Designing a minibinder against a Pseudomonas DUF2513 protein

The surface covered by this binder is a patch of β-strands and neighbouring loops on a DUF2513 domain-containing protein from Pseudomonas. It mixes exposed hydrophobic side chains with charged groups and accessible backbone. All structures and outcomes here are computed predictions, plausible but not confirmed by experiment.

Target sequence: MLCAWPATMVRMKIHSHGAEDMQRNWDLIRMILLDLEEANGEHRKAEEMPPFPADWVALHMKMMEEGGLIEGNDPGFLSGPPQFFALGLTWKGRELLDSIRAPSVWDKTKGLLKEKGIGLTLDTIKAAVVTVVTQLLKS

Starting binder, a helical chain of 76 residues: MEEIKERVKEELKKVLKNEEDKKDFEIILELTIKYLKIAKRRGKSLEKSLLFYLKELYEGKVDEEELEKVVKEAFQ

Structure prediction before any mutation:
């Protein structure tokens, strides 16, 4: 069940900087946005969001805070794995969530970017969403 | 907020005993206050926010009863 994490743990031990070397997982980013919307301002400590382990969630929340998508803090390093305490979405985070909330839109957006060989970034996702939504409205 | 910061500083020192935590104390305090400022801006109870934060941060390191006392003393 948990044997999928050894490579992640080894990478975290090697890198003292943590989140700077982790690849962004946009499915996880979407899951975090949805969770914080559902929390509606309740406190959230980064915890496992299957299939993603808690340290992945904490590091993604850190990246999302740095990118202006959420508010919260990284409590520093009192010994132990990465932690993050999230308090909510920013305006920018809400706008992104509004674009990718629907699973059908999200799946088609990823598919379009994959077909075109275009990497997922905030800008490319937003552009692809416009295309996907426009096509859905024509059908 | 400055009054709450000084109260939190005073009470938090009482539960931090190892040298590593004492070394990082000022950073820990600044991050704690940052969390409370965000909570305040979002309309949340500072006392409940501090209690949640400290309980989760010090899980397994400091008894919950000690942390509850820290929070109560900081806000009395």
């Amino acid at each position: 069940m948990l044997c999928a994490w050894p490579a992640t743990m080894v990478r975290m031990k090697i890198h003292s900087h943590g989140a700077e070397d982790m690849q962004r997982n946009w499915d996880l980013i979407r899951m975090i946005l949805l969770d914080l919307e559902e929390a509606n301002g309740e406190h959230r400590k980064a915890e496992e969001m299957p299939p993603f382990p808690a340290d992945w969630v904490a590091l993604h929340m850190k990246m999302m805070e740095e990118g202006g998508l959420i508010e919260g803090n990284d409590p520093g390093f009192l010994s132990g794995p990465p932690q993050f305490f999230a308090l909510g979405l920013t305006w920018k985070g809400r706008e992104l969530l509004d674009s990718i909330r629907a699973p059908s839109v999200w799946d088609k957006t990823k598919g379009l970017l994959k077909e075109k060989g275009i990497g997922l970034t905030l800008d490319t996702i937003k552009a692809a969403v416009v295309t996907v939504v426009t096509q859905l409205l024509k059908s | 907020m400055e009054e709450i910061k000084e109260r939190v500083k005073e009470e938090l020192k009482k539960v931090l005993k190892n040298e590593e935590d004492k070394k990082d104390f000022e950073i820990i305090l600044e991050l704690t206050i940052k969390y409370l400022k965000i909570a305040k801006r979002r309309g949340k109870s500072l006392e409940k926010s501090l209690l949640f934060y400290l309980k989760e941060l010090y899980e397994g390191k400091v008894d919950e009863e000690e942390l509850e006392k820290v929070v109560k003393e900081a806000f009395q």

The target's strands contributed E71 to N73 and F85 to L89, while its loops supplied H43, K45 and the stretch from D74 to L78. The binder faced them mainly with helices 2 and 3. Each mutant was made from, and compared with, the best design so far, called the template. Replacements always refer to binder residues.

(1) A39→N/E56→F was predicted to impair binding severely. In the template, A39 on helix 2 only grazed target L87, whereas E56 on helix 3 formed a salt bridge and a backbone hydrogen bond with target K45 and lay against F85. Phenylalanine cannot pair with a lysine's charge, which may explain the loss. The mutant could not be placed reliably on the target, so its own contacts were unknown.

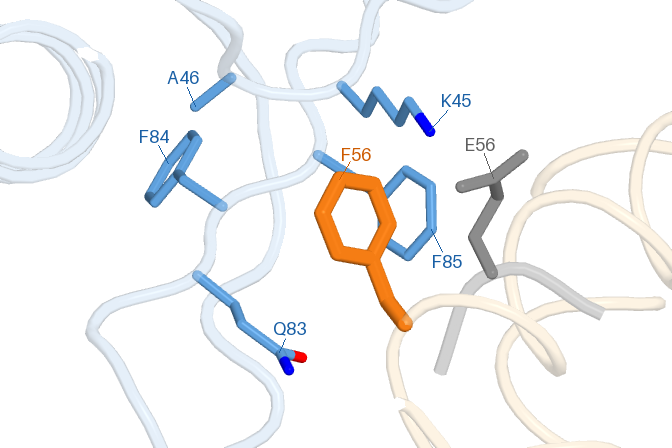
E56→F near target K45, Q83 and F85, with the old side chain in gray, the new one in orange and target residues in blue. Dashes in these pictures mark polar contacts in a single prediction; the discussion ignores those that don't recur across predictions.

(2) With Y35→A/I38→L/F52→L, the modelled interaction became much weaker. Y35 on helix 2 had hydrogen-bonded to target H43 and rested against N73, F85 and L87. Nearby, I38 covered target E71, G72 and L87, and F52 on helix 3 met H43 and F85. No dependable binding position remained. Removing both aromatic rings probably hollowed out the middle of the interface, though the replacements could not be judged separately.

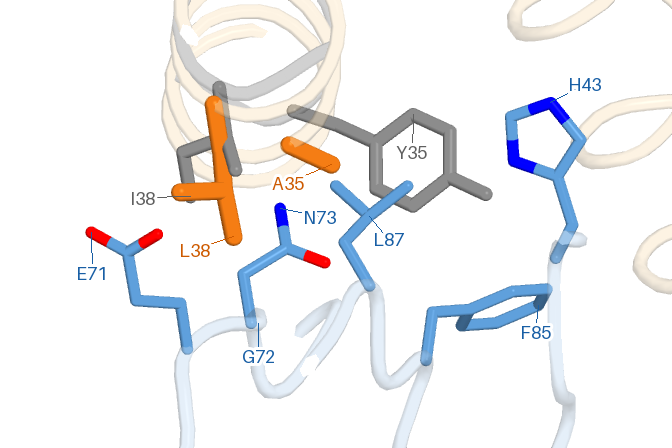
Y35→A and I38→L, overlaid on the template's pose, with target H43, N73, F85 and L87.

(3) R41→Q/R42→K greatly weakened the modelled interaction. Both arginines, late in helix 2, had formed salt bridges with target E71. R42 also lay along target L87 and G88 and hydrogen-bonded to the backbone of L89. Glutamine is uncharged, and lysine lacks arginine's broad, flat group of hydrogen-bond donors. Either shortfall might explain why the mutant found no clear position.

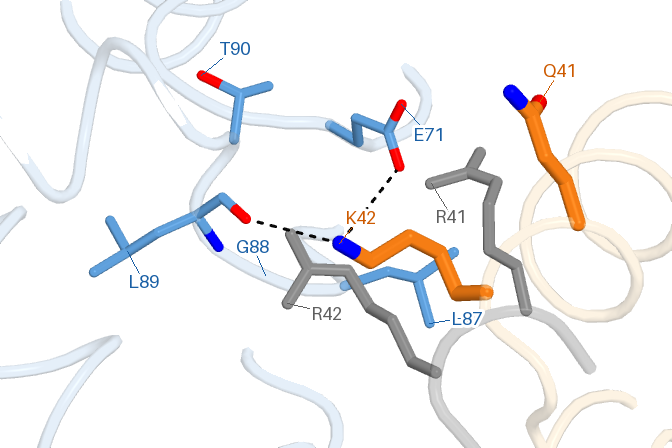
R41→Q and R42→K beside target E71, L87, G88 and L89.

(4) For R41→K/R42→I, predicted binding was far poorer, and the mutant's placement was uncertain. A positive charge remained at 41, but isoleucine at 42 could neither pair with target E71 nor donate a side-chain hydrogen bond to the L89 backbone. Together with mutant 3, this suggested that a lone lysine could not stand in for the arginine pair.

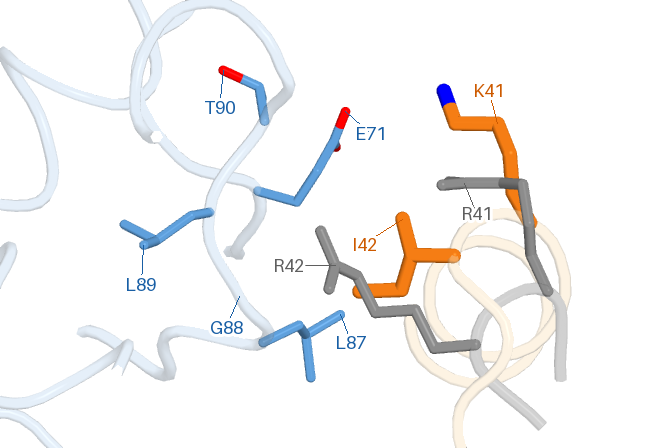
R41→K and R42→I with target E71 and L87 to T90.

(5) K34→R/A39→L/S49→A was also predicted to impair binding badly, leaving no trustworthy complex. K34 on helix 2 had paired with target E65 and touched N73, and S49 on helix 3 had hydrogen-bonded to target H43. Arginine preserved the charge, but alanine removed the serine hydroxyl, and leucine added bulk near target L87. The lost hydrogen bond or crowding at 39 were both plausible causes.

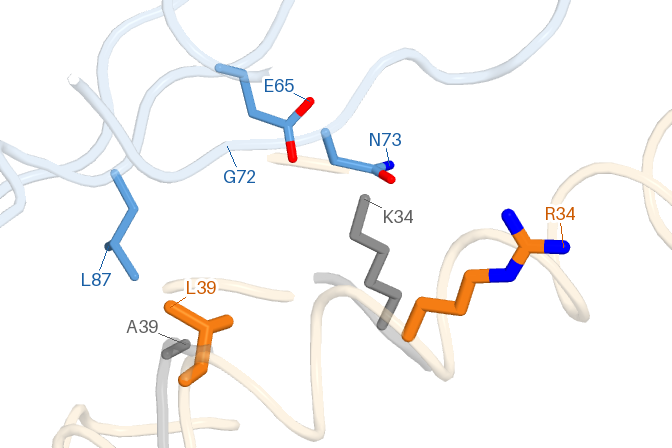
K34→R and A39→L near target E65, G72, N73 and L87.

(6) R42→P/F52→Y made the modelled interaction far weaker, with no settled arrangement. Proline gave up the arginine's links to target E71 and L89, and it tends to disrupt helices because its backbone nitrogen cannot donate a hydrogen bond. That seemed the likelier cause, although tyrosine also brought a new hydroxyl toward target H43 and F85.

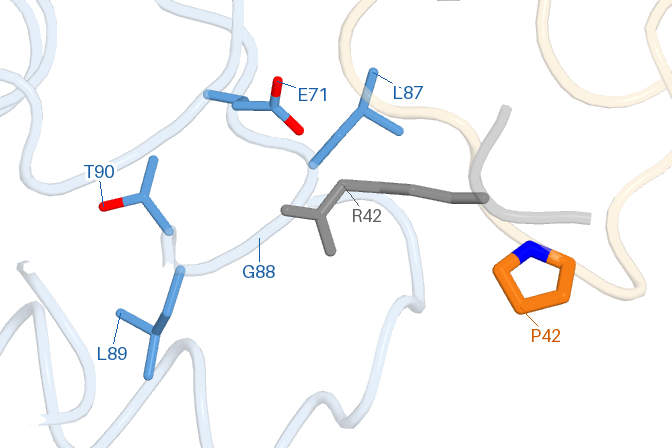
R42→P, overlaid on the template's pose, with target E71, L87 and L89.

(7) D21→R/E59→D left predicted binding essentially unchanged. Position 21 on helix 2 made no lasting target contact with either charge. E59, in the loop after helix 3, had only brushed target K45, and the shorter aspartate lost that touch. Both positions apparently contributed little in this template, which was kept.

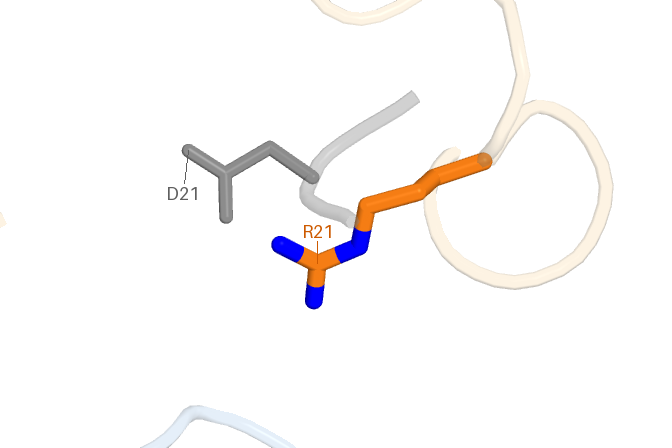
D21→R, with the earlier binder overlaid on the mutant's pose and no target residue near enough to draw.

(8) The modelled interaction weakened sharply with E20→R/Y35→R, and the binder's position became unclear. E20 on helix 2 had no regular contact with the target, so suspicion fell on position 35. Arginine can donate hydrogen bonds, but a flexible, charged chain is probably a poor substitute for a ring seated against target F85 and L87.

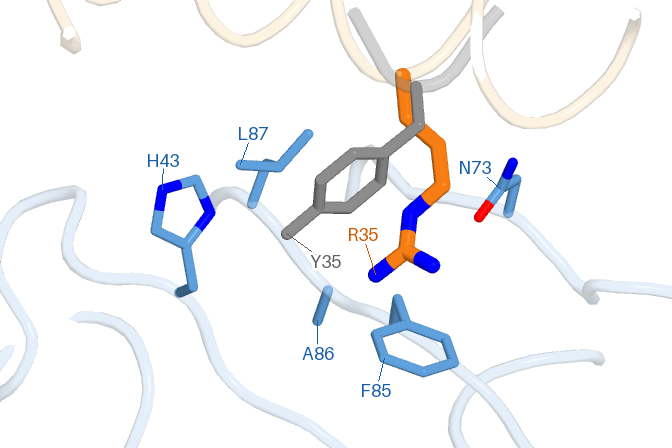
Y35→R, overlaid on the template's pose, among target H43, N73, F85 and L87.

(9) I28→F/R42→V/F52→E was predicted to impair binding heavily. I28 on helix 2 had leaned on target L78, and phenylalanine demanded more room there. Valine removed the charge facing target E71, while glutamate put a charge where F52 had covered H43 and F85. With no reliable complex to inspect, any of these could have been responsible.

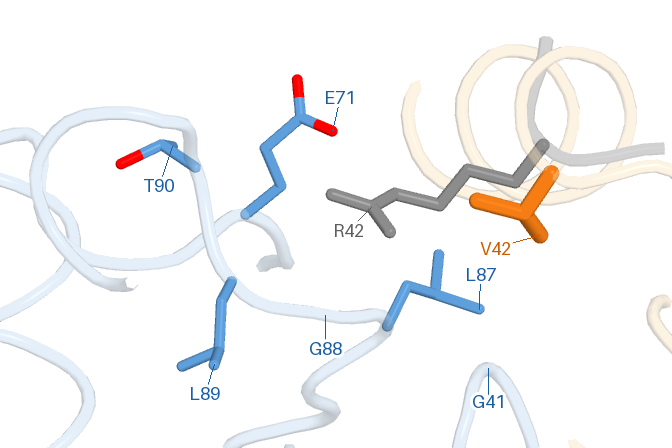
R42→V, overlaid on the template's pose, near target E71, L87 and L89.

(10) I28→T/R42→N/S49→H gave a much weaker modelled interaction and no convincing placement. Threonine offered less hydrophobic surface to target L78, and histidine put a ring where a small serine had bonded to target H43. Asparagine, though polar, is neutral and probably too short to span target E71 and L89. Every mutant lacking R42 had fared badly, but each had carried other replacements too.

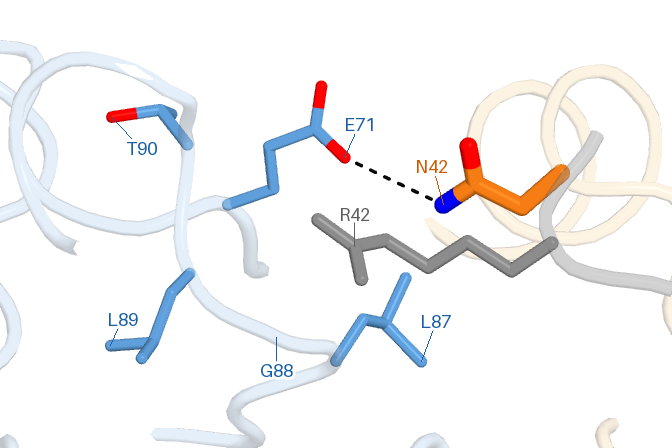
R42→N facing target E71, L87, G88 and L89.

(11) Predicted binding fell steeply with Y53→E/E56→K, both on helix 3. Y53 had lain across target P75 and F85, a nonpolar surface ill suited to glutamate. Lysine at 56 would relieve a like-charge approach to target E47, but would also turn the attraction to K45 into repulsion. The mutant had no well-defined position, and the lost ring and salt bridge may both have contributed.

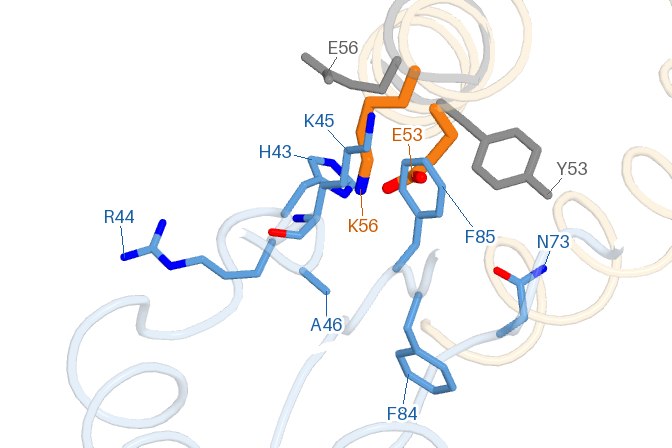
Y53→E and E56→K, overlaid on the template's pose, with target H43, K45, N73 and F85.

(12) R41→V/L57→F left the modelled interaction far weaker and the complex poorly defined. Valine removed the salt bridge from R41 to target E71. On helix 3, L57 had rested on target P75, where a rigid aromatic ring may have fitted awkwardly. Their separate effects were unknown.

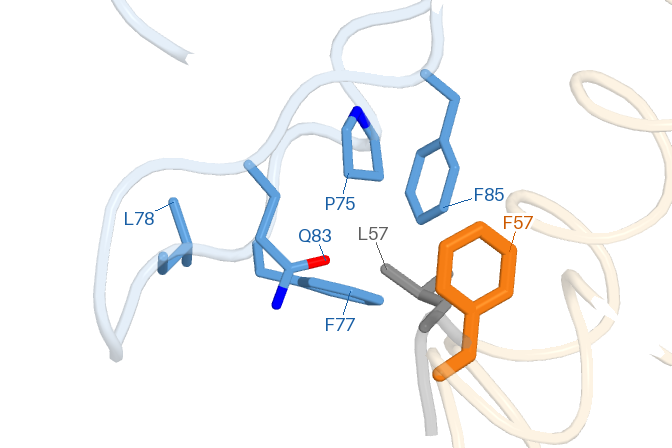
L57→F near target P75, F77, L78 and F85.

(13) Y35→R/E59→L was predicted to impair binding, plainly but less drastically than mutant 8. Again the tyrosine that had joined target H43, N73, F85 and L87 was gone, and no secure placement emerged. Leucine removed a charge that had only skimmed target K45. The contacts did not explain the milder decline.

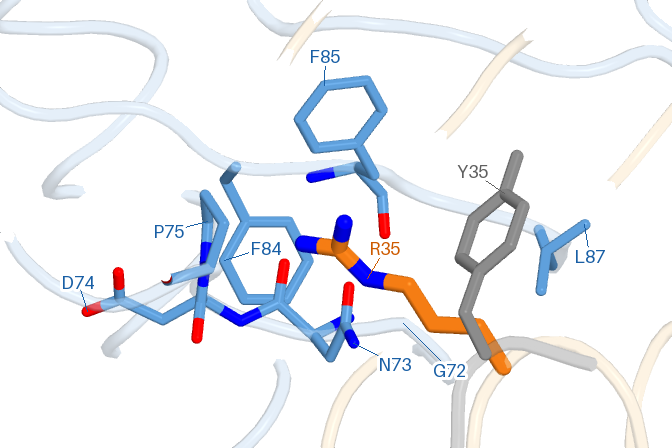
Y35→R, overlaid on the template's pose, with target N73, P75, F85 and L87.

(14) Y35→R/E59→D produced a large drop in predicted binding, with the binder's location again in doubt. Because E59→D had been tolerated in mutant 7, the arginine was the probable cause. The hollow between target H43, F85 and L87 appeared to favor tyrosine, which combines a flat ring with a hydrogen-bonding hydroxyl.

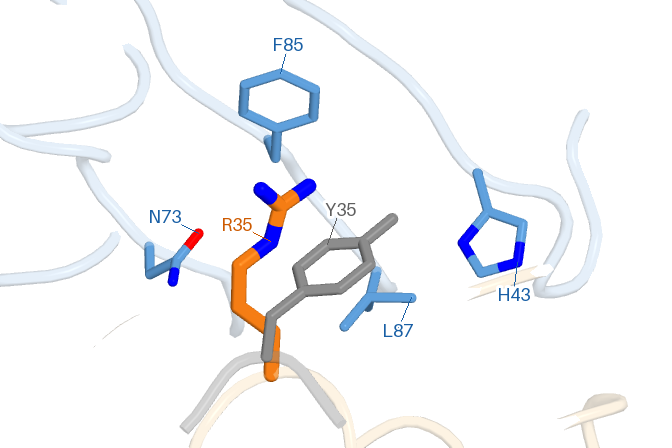
Y35→R, overlaid on the template's pose, beside target H43, N73, F85 and L87.

(15) With I28→T/L31→N, the modelled interaction became much stronger. L31 on helix 2 had touched target P75 and made a backbone hydrogen bond with N73. Asparagine kept these contacts and added hydrogen bonds to the backbone of target D74 and P75. T28 lost the contact with target L78 and only grazed P75 and F77, while binder D24 came to rest against F77. A small amide probably suited this loop's exposed backbone better than leucine did, though neither replacement was tested alone. This mutant became the template.

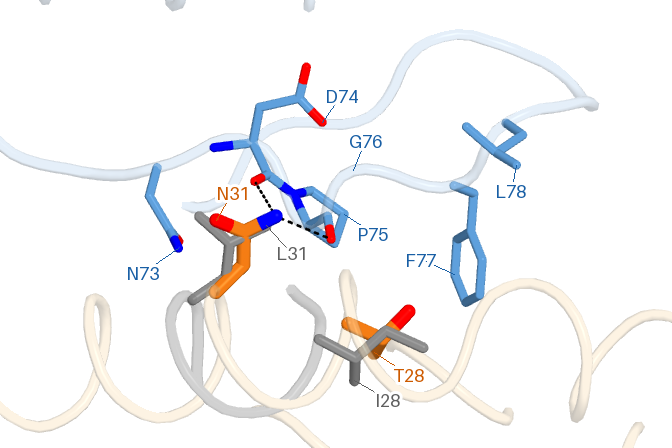
I28→T and L31→N along target N73 to L78, including D74, P75 and F77.

(16) L57→M/V62→I/E64→K was predicted to improve binding further. In the new template, L57 touched target P75 and F77, and methionine kept both while also reaching F85. Its long, flexible side chain may have fitted among these rings more readily than a branched leucine. Position 62, in a loop, and position 64, on helix 4, had no lasting target contact before or after. Binder E59 also gained a salt bridge with target K45, so indirect effects could not be excluded. All three replacements were carried forward.

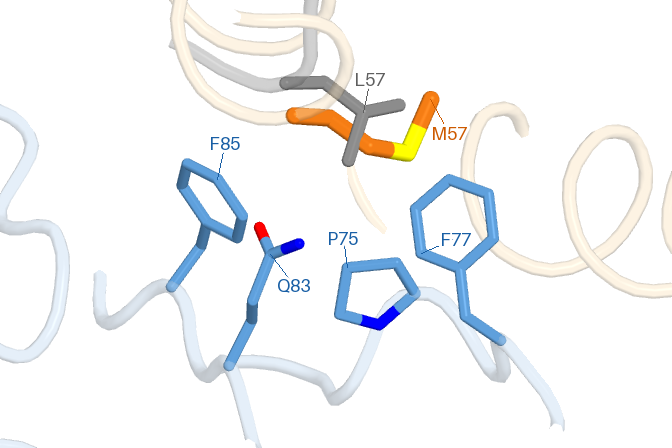
L57→M among target P75, F77, Q83 and F85.

Mutant 16 was the best design overall, carrying I28→T/L31→N/L57→M/V62→I/E64→K. Its interface was modelled with confidence, and its predicted binding was far stronger than the starting design's.

Final sequence: MEEIKERVKEELKKVLKNEEDKKDFEITLENTIKYLKIAKRRGKSLEKSLLFYLKEMYEGKIDKEELEKVVKEAFQ

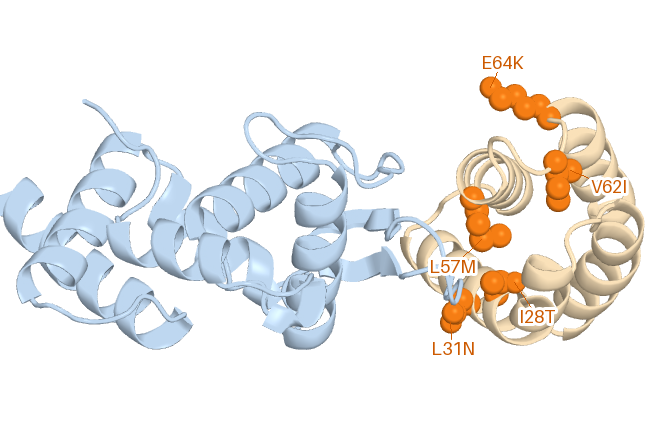
The whole final complex, with the target in pale blue, the binder in pale orange and side chains that differ from the start as orange spheres.

The predictions favored an aromatic and hydrophobic centre: binder Y35, I38, F52 and Y53 over the patch formed by target H43, N73, F85 and L87, with a small hydroxyl at 49 bonding to H43. Around it they favored matched charges, with arginines at 41 and 42 facing target E71, and glutamates at 56 and 59 facing K45. The target's D74 to L78 loop was best served by an asparagine at 31 for its backbone and a flexible methionine at 57 for P75 and F77, with binder D24, T28 and Y58 also covering F77.

Since replacements came in groups, the warnings are inferences. The predictions argued against shrinking or charging the central aromatics, replacing either arginine, removing the negative charge at 56, or putting proline into helix 2. The gains came from designs that left that core intact and refined the fit around target P75 and F77.